# A nanobody against phytanoyl-CoA dioxygenase

A tryptophan in a surface loop is the landmark of this site on phytanoyl-CoA dioxygenase from Actinomycetes. We compare a ranked series of nanobody variants directed at it. Every structure and every effect on binding described here is computed, not measured.

Target sequence: MTAAALARPVRAMLGRDVCVENSFLIIKWPGAEFVVPPHQDGIDDRIELDPARAVSCWVAISDADATSGCLEVVVGSHARYLPFEPESVAGQPGRGRGLTIAHEYVTRMVFDPVPLTAGQAVLFDVRLVHRSHSNTGPMPRIGLNIRYTTPDGFRRGTPTGRSGWMPLALP

Starting nanobody: EVQLVESGGGLVQPGRSLTLSCAASGFSVSDYSMGWYRQAPGKQRELVAAIWLEYIYYADSVKGRFTISRDNAKNSIYLQMNSLRPEDTALYYCAAQSQQPPPLKYWGQGTQVTVSS

Modelled complex:
């Protein structure tokens, strides 16, 4: 799936002035301790996105299932942004991304896997709580993360540099 | 300070071979997921090959023709490109991804490969 293939559904949600706010590809290698802790894409220590003006996308470049570390989501968790805190790193390697939803909220959550085959994508509200476990399967798991906003979609902060801010407009 | 410097690109005829090199500094290539990406004019950047520990990934379009390798002593990775086709024409980038979240990704400047008769 390419950025061009996502333009129509994203514009249907956000209008013609939508931009890519951030885009990056992640490889989870077999046996690597690479956990993405529970988080919401629309908020961190630098930014907060208006959920009416932003949407997240995750594209499966390779097959992604529960064994390989697919996305896991908390259904119905898109109502508000939750407090986040630094991820605690105790002792040995296996450290997280650095920010996680505050532990007191996570203990009440039920995470459902969202398995995808290569070429499939999921679009979701930037407030949807999600995570992914390490890849315990035999093959690399490859995902493309994309965050879309309109130019006025920031409640706090600004896009992080020029390469993460590309118009998605078609003629 | 992390730095990735690609070299070895050029103009070649179809069916010929090239070797790309990427010299890394500021980190050890053995600690990172290292990869080659390419971007043709008017197209999205795509993952070509990646290596971490003993694991290697190739895009379907290059399997059997391209080989990624790593030399820890030279702190470098390589892409051996055999049986080149016009469709392989692109700007090729070296990239490093940390194996700890946040998945920090570092890019080189790119080296141009042009395959034409």
């Amino acid at each position: 799936m390419t950025a061009a293939a996502l333009a129509r559904p994203v514009r249907a949600m956000l209008g013609r002035d939508v931009c890519v706010e951030n885009s990056f590809l992640i490889i989870k290698w077999p046996g690597a301790e690479f956990v993405v802790p529970p988080h919401q894409d629309g908020i961190d220590d630098r930014i907060e996105l208006d959920p009416a003006r932003a949407v997240s996308c995750w594209v499966a470049i390779s097959d992604a299932d529960a064994t390989s570390g697919c996305l896991e989501v908390v259904v119905g968790s898109h109502a508000r942004y939750l407090p986040f805190e630094p991820e605690s790193v105790a002792g040995q390697p296996g450290r997280g991304r650095g920010l996680t939803i505050a532990h007191e909220y996570v203990t009440r959550m039920v995470f459902d896997p969202v398995p995808l085959t290569a070429g499939q994508a999921v679009l979701f509200d930037v407030r949807l709580v999600h995570r992914s476990h390490s890849n315990t399967g035999p093959m690399p798991r490859i995902g493309l993360n994309i965050r879309y906003t309109t130019p006025d979609g920031f409640r706090r902060g600004t896009p992080t540099g020029r390469s993460g801010w590309m118009p998605l407009a078609l003629p | 300070e992390v730095q990735l410097v690609e070299s070895g690109g050029g103009l070649v005829q179809p069916g010929r071979s090239l070797t790309l090199s990427c010299a890394a500094s500021g980190f050890s290539v053995s600690d990172y997921s290292m990869g080659w990406y390419r971007q043709a004019p008017g197209k999205q950047r795509e993952l070509v090959a990646a290596i971490w520990l003993e694991y290697i990934y190739y895009a379907d379009s290059v399997k059997g023709r391209f080989t990624i390798s790593r030399d820890n002593a030279k702190n470098s990775i390589y892409l051996q490109m055999n049986s080149l086709r016009p469709e392989d024409t692109a700007l090729y980038y070296c990239a490093a991804q940390s194996q700890q979240p946040p998945p920090l990704k570092y890019w080189g400047q790119g080296t141009q490969v042009t395959v034409s008769s």

That tryptophan is target W29, surrounded at the start by binder S33 from CDR1 and A50, W52, Y55 and Y57 from CDR2. Residues belong to the binder unless marked as the target's, and numbering is sequential rather than by an antibody scheme.

## Around the target's tryptophan loop

Round 1 makes the replacements S33→Y/I51→Y/P101→Y. S33 hydrogen-bonds to target W29, which I51 only grazes, while P101 rests on target F34 and shares a backbone hydrogen bond with target R97. Predicted binding is greatly reduced from the start, and no reliable pose emerges. Three added rings may crowd the interface.

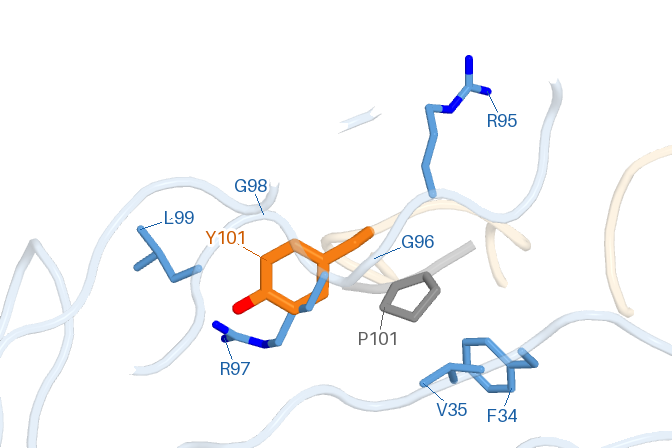
P101→Y is overlaid on the earlier pose near target F34 and R97, with the old side chain gray, the new one orange and target residues blue. Each close-up shows one of several predicted models, with close polar atoms joined by dashes; the description keeps to bonds found in a majority of the models.

Round 2 tries S33→Y/A50→V, at two small residues lying against target W29. The variant is a far poorer predicted binder than the start. It cannot be placed with confidence, plausibly because larger side chains take space the indole needs.

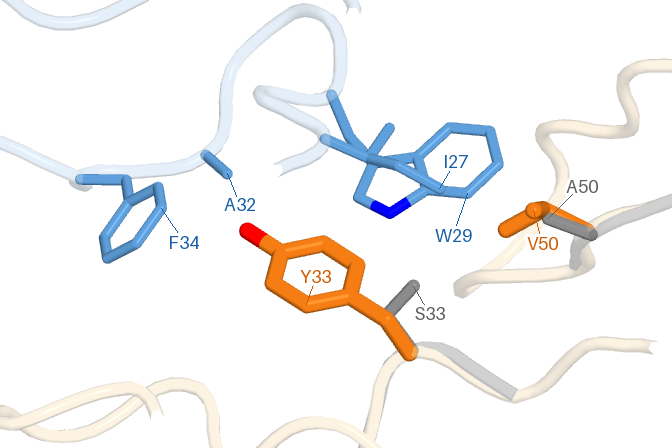
S33→Y/A50→V is overlaid on the earlier pose beside target I27 and W29.

In round 3, W52→Y/P101→R changes a ring touching target W29 and A32, and the proline on target F34. This variant outperforms the start in silico and becomes the best design so far. Y52 keeps only the contact with target W29. R101 lies against target F34 and V35, hydrogen-bonds to the latter's backbone and forms a salt bridge with target E87. Arginine's reach probably helps, though neither replacement is tested alone.

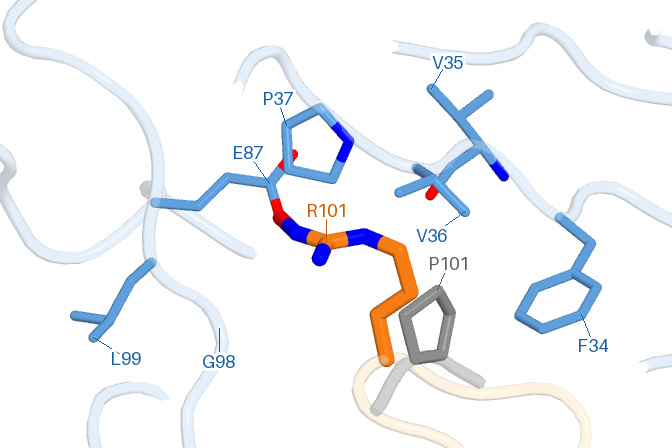
P101→R is shown with target F34, V35 and E87.

## The CDR2 face

Round 4 applies S33→D/A50→V/Y52→D to three residues that all contact target W29. The result is predicted to bind far more weakly than the round 3 design. No dependable pose is found, and burying two carboxylates against an indole would likely be costly.

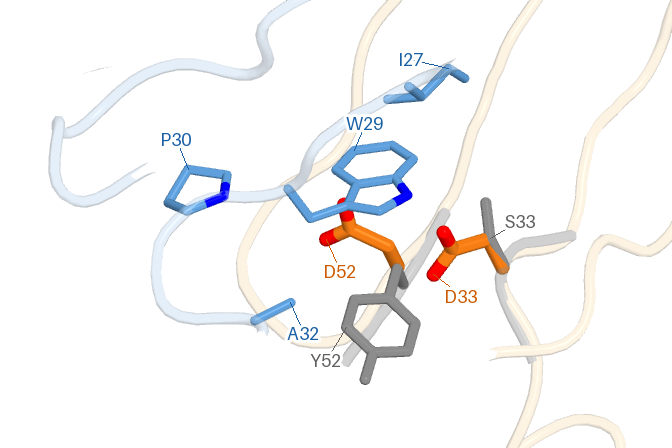
S33→D/Y52→D is overlaid on the earlier pose around target W29.

Round 5 combines Y52→A/Y55→I/R101→Y. Both original tyrosines lean on target W29, Y55 also meets target P30, and R101 engages target F34, V35 and E87. Predicted binding is sharply reduced, leaving the pose unresolved. Losing two CDR2 rings along with the salt bridge may remove too much support.

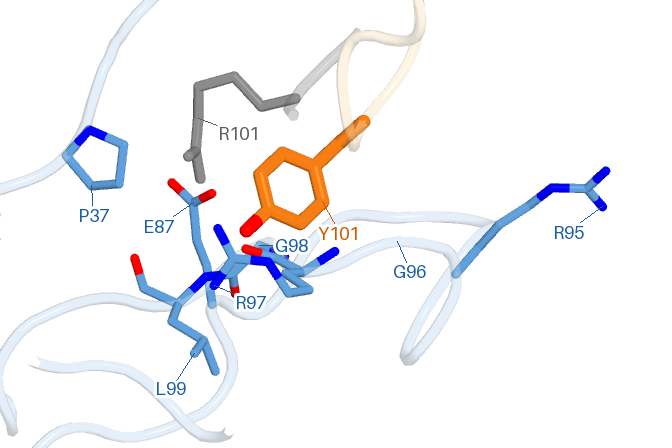
R101→Y is overlaid on the earlier pose near target P37, E87 and L99.

Round 6, Y52→I/Y55→R/Y57→W, alters three tyrosines around target W29, of which Y57 also reaches target I142. It underperforms the round 3 design in silico by a wide margin. Without a trustworthy pose, we can only infer that the shapes of these rings matter as a group.

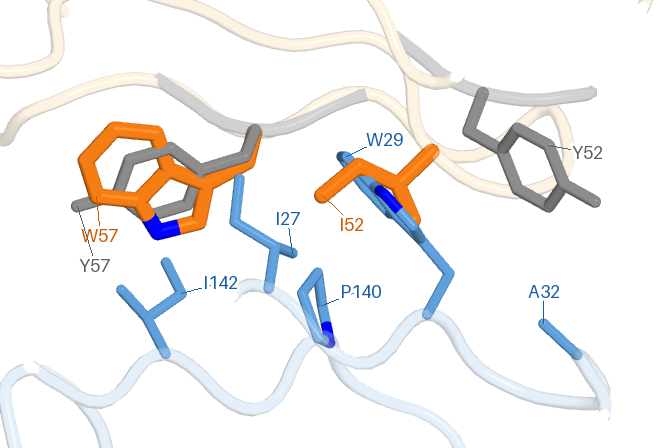
Y52→I/Y57→W is overlaid on the earlier pose by target W29, P140 and I142.

Round 7 brings Y52→W/S98→P/K105→D. Y52 sits on target W29, S98 has no steady partner, and K105 brushes target L25. Predicted binding is improved, and all three replacements carry forward with R101. W52, the starting residue, again spans target W29 and A32, while P98 and D105 add no contacts. In the framework, Y37 now meets target W165, Q44 meets target M166, and Q39 hydrogen-bonds to the backbone of target G164. The broader ring may fit better, and proline may stiffen CDR3, but their effects cannot be separated.

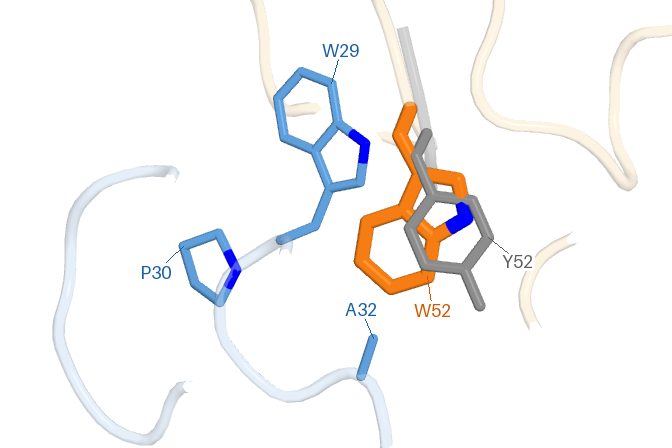
Y52→W is shown with target W29, P30 and A32.

## CDR3 and the neighboring loops

Round 8 tests I51→L/Q97→V/L104→W. The old contacts are all faint: I51 with target W29, Q97 with target L25, I26, I27 and F34, and L104 with target R95. This is a much poorer predicted binder than the round 7 design, with no settled pose. Such light contacts do not explain the loss.

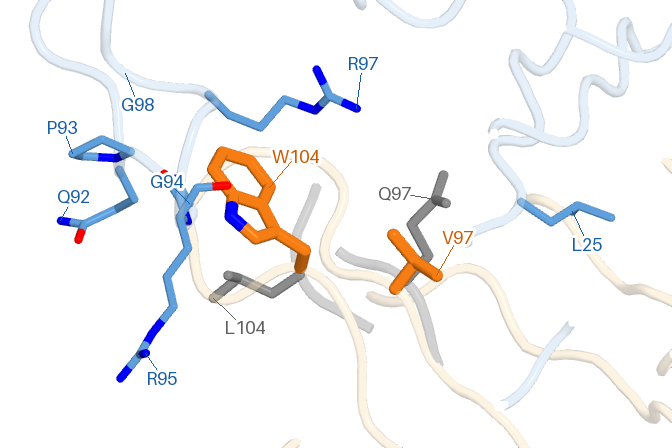
Q97→V/L104→W is overlaid on the earlier pose near target L25 and R95.

In round 9, S33→I/W52→L/P103→W replaces two partners of target W29 and a proline resting on target I26. The variant is predicted to bind much more weakly, and its placement is uncertain. The missing serine hydroxyl, the lost ring at 52 and the bulk at 103 could each contribute.

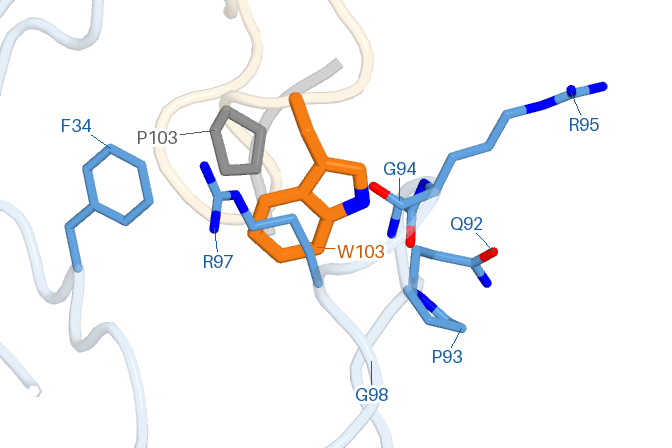
P103→W is overlaid on the earlier pose near target F34, R95 and R97.

Round 10 introduces A50→Y/Q97→K/L104→T. A50 lies against target W29, whereas Q97 and L104 only skim the target. Predicted binding is again greatly reduced, with no convincing pose. As in round 2, enlarging position 50 may obstruct the target's indole.

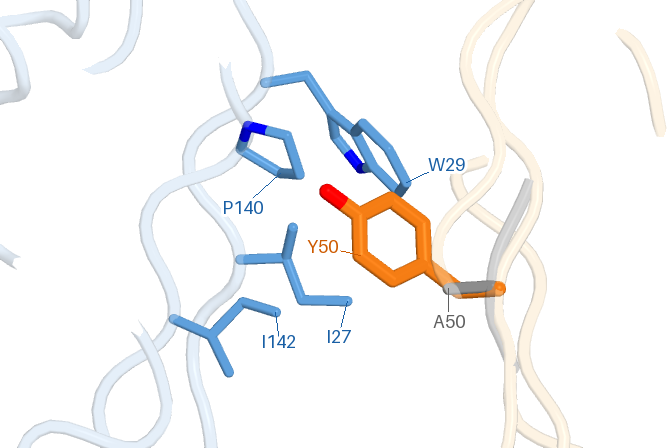
A50→Y is overlaid on the earlier pose beside target I27, W29 and I142.

Round 11 makes I56→V/Q100→Y/R101→W. I56 grazes target W29 and Q100 grazes target F34. In the round 7 design, R101 has only marginal contact with target F34 and E87. The variant is predicted to bind more tightly and becomes the best design so far.

W101 now lies against target V36, P37, H39 and G98 and hydrogen-bonds to the backbone of target L99. Y100 meets target R95, P102 gains target G98, and V56 remains peripheral. A broad indole plausibly covers this patch better than a flexible arginine, although Y100 may share the credit.

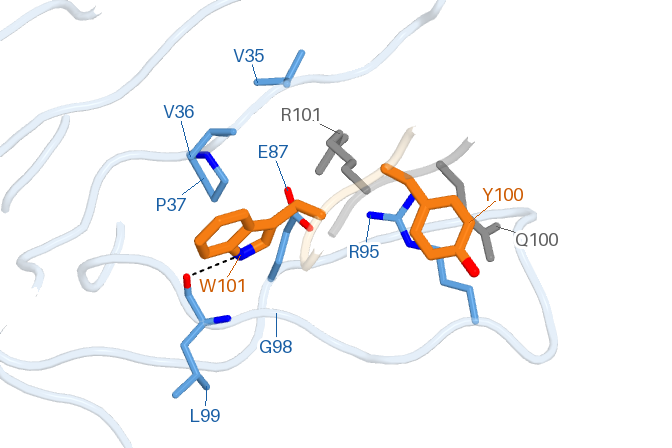
Q100→Y/R101→W is shown with target V36, P37, R95 and L99.

## Along the target's strand and its flanks

Round 12 pairs W52→D/Q99→V. Both old residues touch target W29 and A32, and Q99 also contacts target F34 and hydrogen-bonds to the backbone of target I27 and W29. In silico, the pair greatly underperforms the round 11 design. D52 still touches target W29, but the pose shifts: V99 lies by target R95, L47 leaves target I27 and I142, and Y37 trades target W165 for L25. Losing both a ring and a hydrogen-bonding amide probably loosens the hold on the loop.

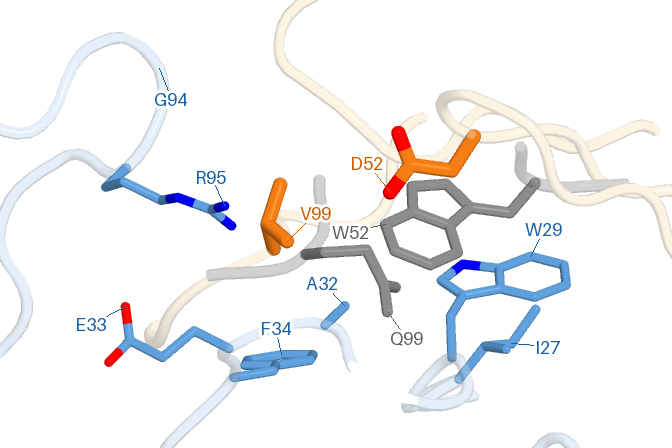
W52→D/Q99→V is shown with target I27, W29, A32 and R95.

Round 13 is S33→D/P103→N/D105→G. S33 hydrogen-bonds to target W29, P103 nestles against target I26 and F34, and D105 scarcely reaches target W165. The result is a far poorer predicted binder, lacking a well-defined pose. Charge beside the indole and a more flexible CDR3 are possible causes.

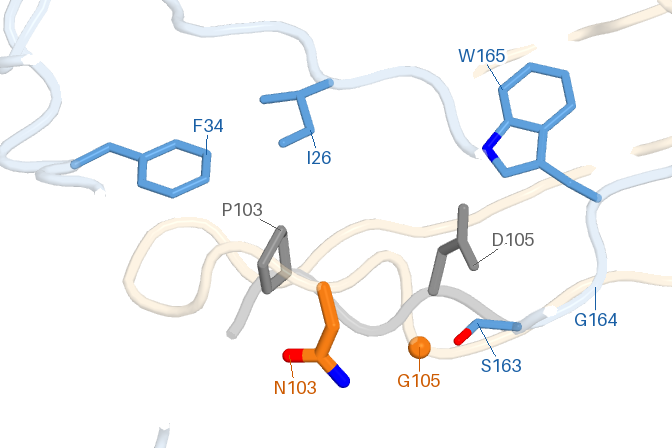
P103→N/D105→G is overlaid on the earlier pose near target I26, F34 and W165.

Round 14, Y100→W/P103→I, changes the ring on target R95 and the proline on target I26 and F34. Predicted binding is essentially unchanged, so the round 11 design stays. I103 keeps proline's partners, W100 adds target Q92, and Q97 gains target I26. Preserving aromatic character at 100 and nonpolar character at 103 seems sufficient, with no evident benefit from the extra contacts.

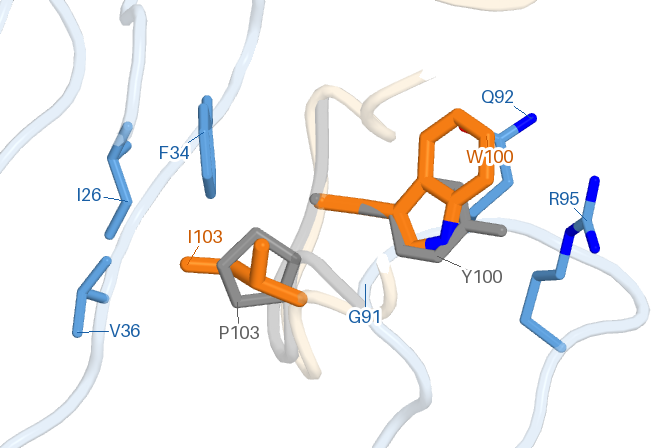
Y100→W/P103→I is shown with target I26, F34, Q92 and R95.

Round 15 tries Y55→R/P102→Y/D105→S. Y55 covers target W29 and P30, P102 rests on target R97 and G98, and D105 brushes target W165. The variant is predicted to bind far more weakly than the best design so far. R55 and S105 form hydrogen bonds to the backbone of target P30 and L25, respectively, and Y102 lies along target R95 to R97. However, Q97 loses its bond to target L25, Q44 loses its bond to target A3, and L47 leaves target I27. The new contacts apparently fail to repay those lost.

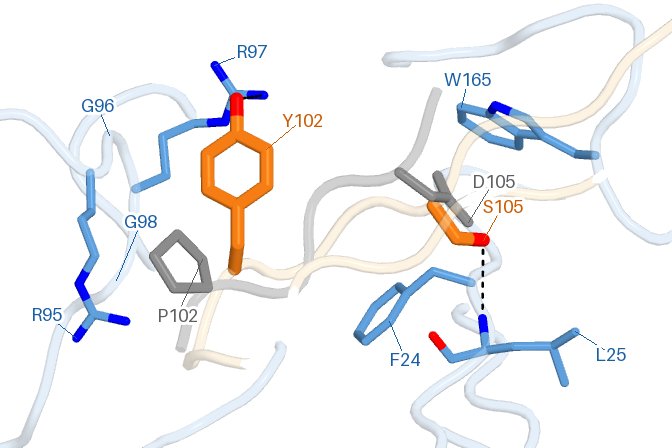
P102→Y/D105→S is shown with target F24, L25, R95 and R97.

## The whole interface

The overall best is the round 11 design, a far better predicted binder than the start. It carries I56→V/S98→P/Q100→Y/P101→W/K105→D.

Final nanobody: EVQLVESGGGLVQPGRSLTLSCAASGFSVSDYSMGWYRQAPGKQRELVAAIWLEYVYYADSVKGRFTISRDNAKNSIYLQMNSLRPEDTALYYCAAQPQYWPPLDYWGQGTQVTVSS

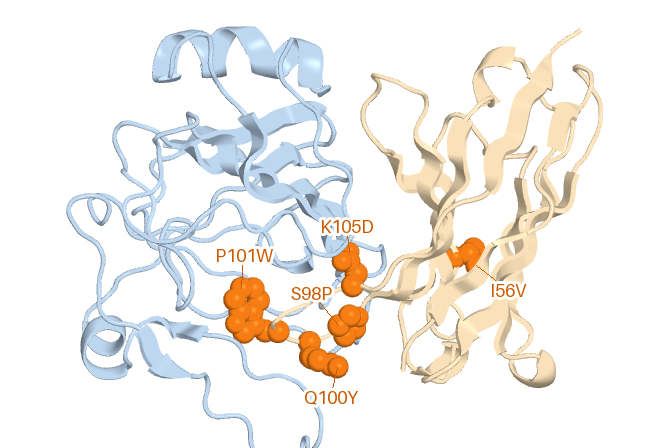
The final complex shows the target in pale blue, the binder in pale orange and side chains that differ from the start as orange spheres.

The predictions favor a cradle for target W29, with small residues at 33 and 50 and aromatic rings at 52, 55 and 57. In CDR3, they favor glutamines at 97 and 99 that hydrogen-bond to the backbone of target L25, I27 and W29. They also favor an aromatic at 100 against target R95, tryptophan at 101 beside target P37, proline at 102, and proline or isoleucine at 103 on target I26 and F34. The framework completes the modelled interface, with L47 on target I27 and I142, and Y37, R45 and W107 on target W165.

Because the replacements come in groups, these preferences are inferences. Taken together, the predictions argue against bulk at 33 or 50, charge in the cradle, loss of the CDR2 rings, and changes that sacrifice the glutamines' hydrogen bonds to the target's backbone.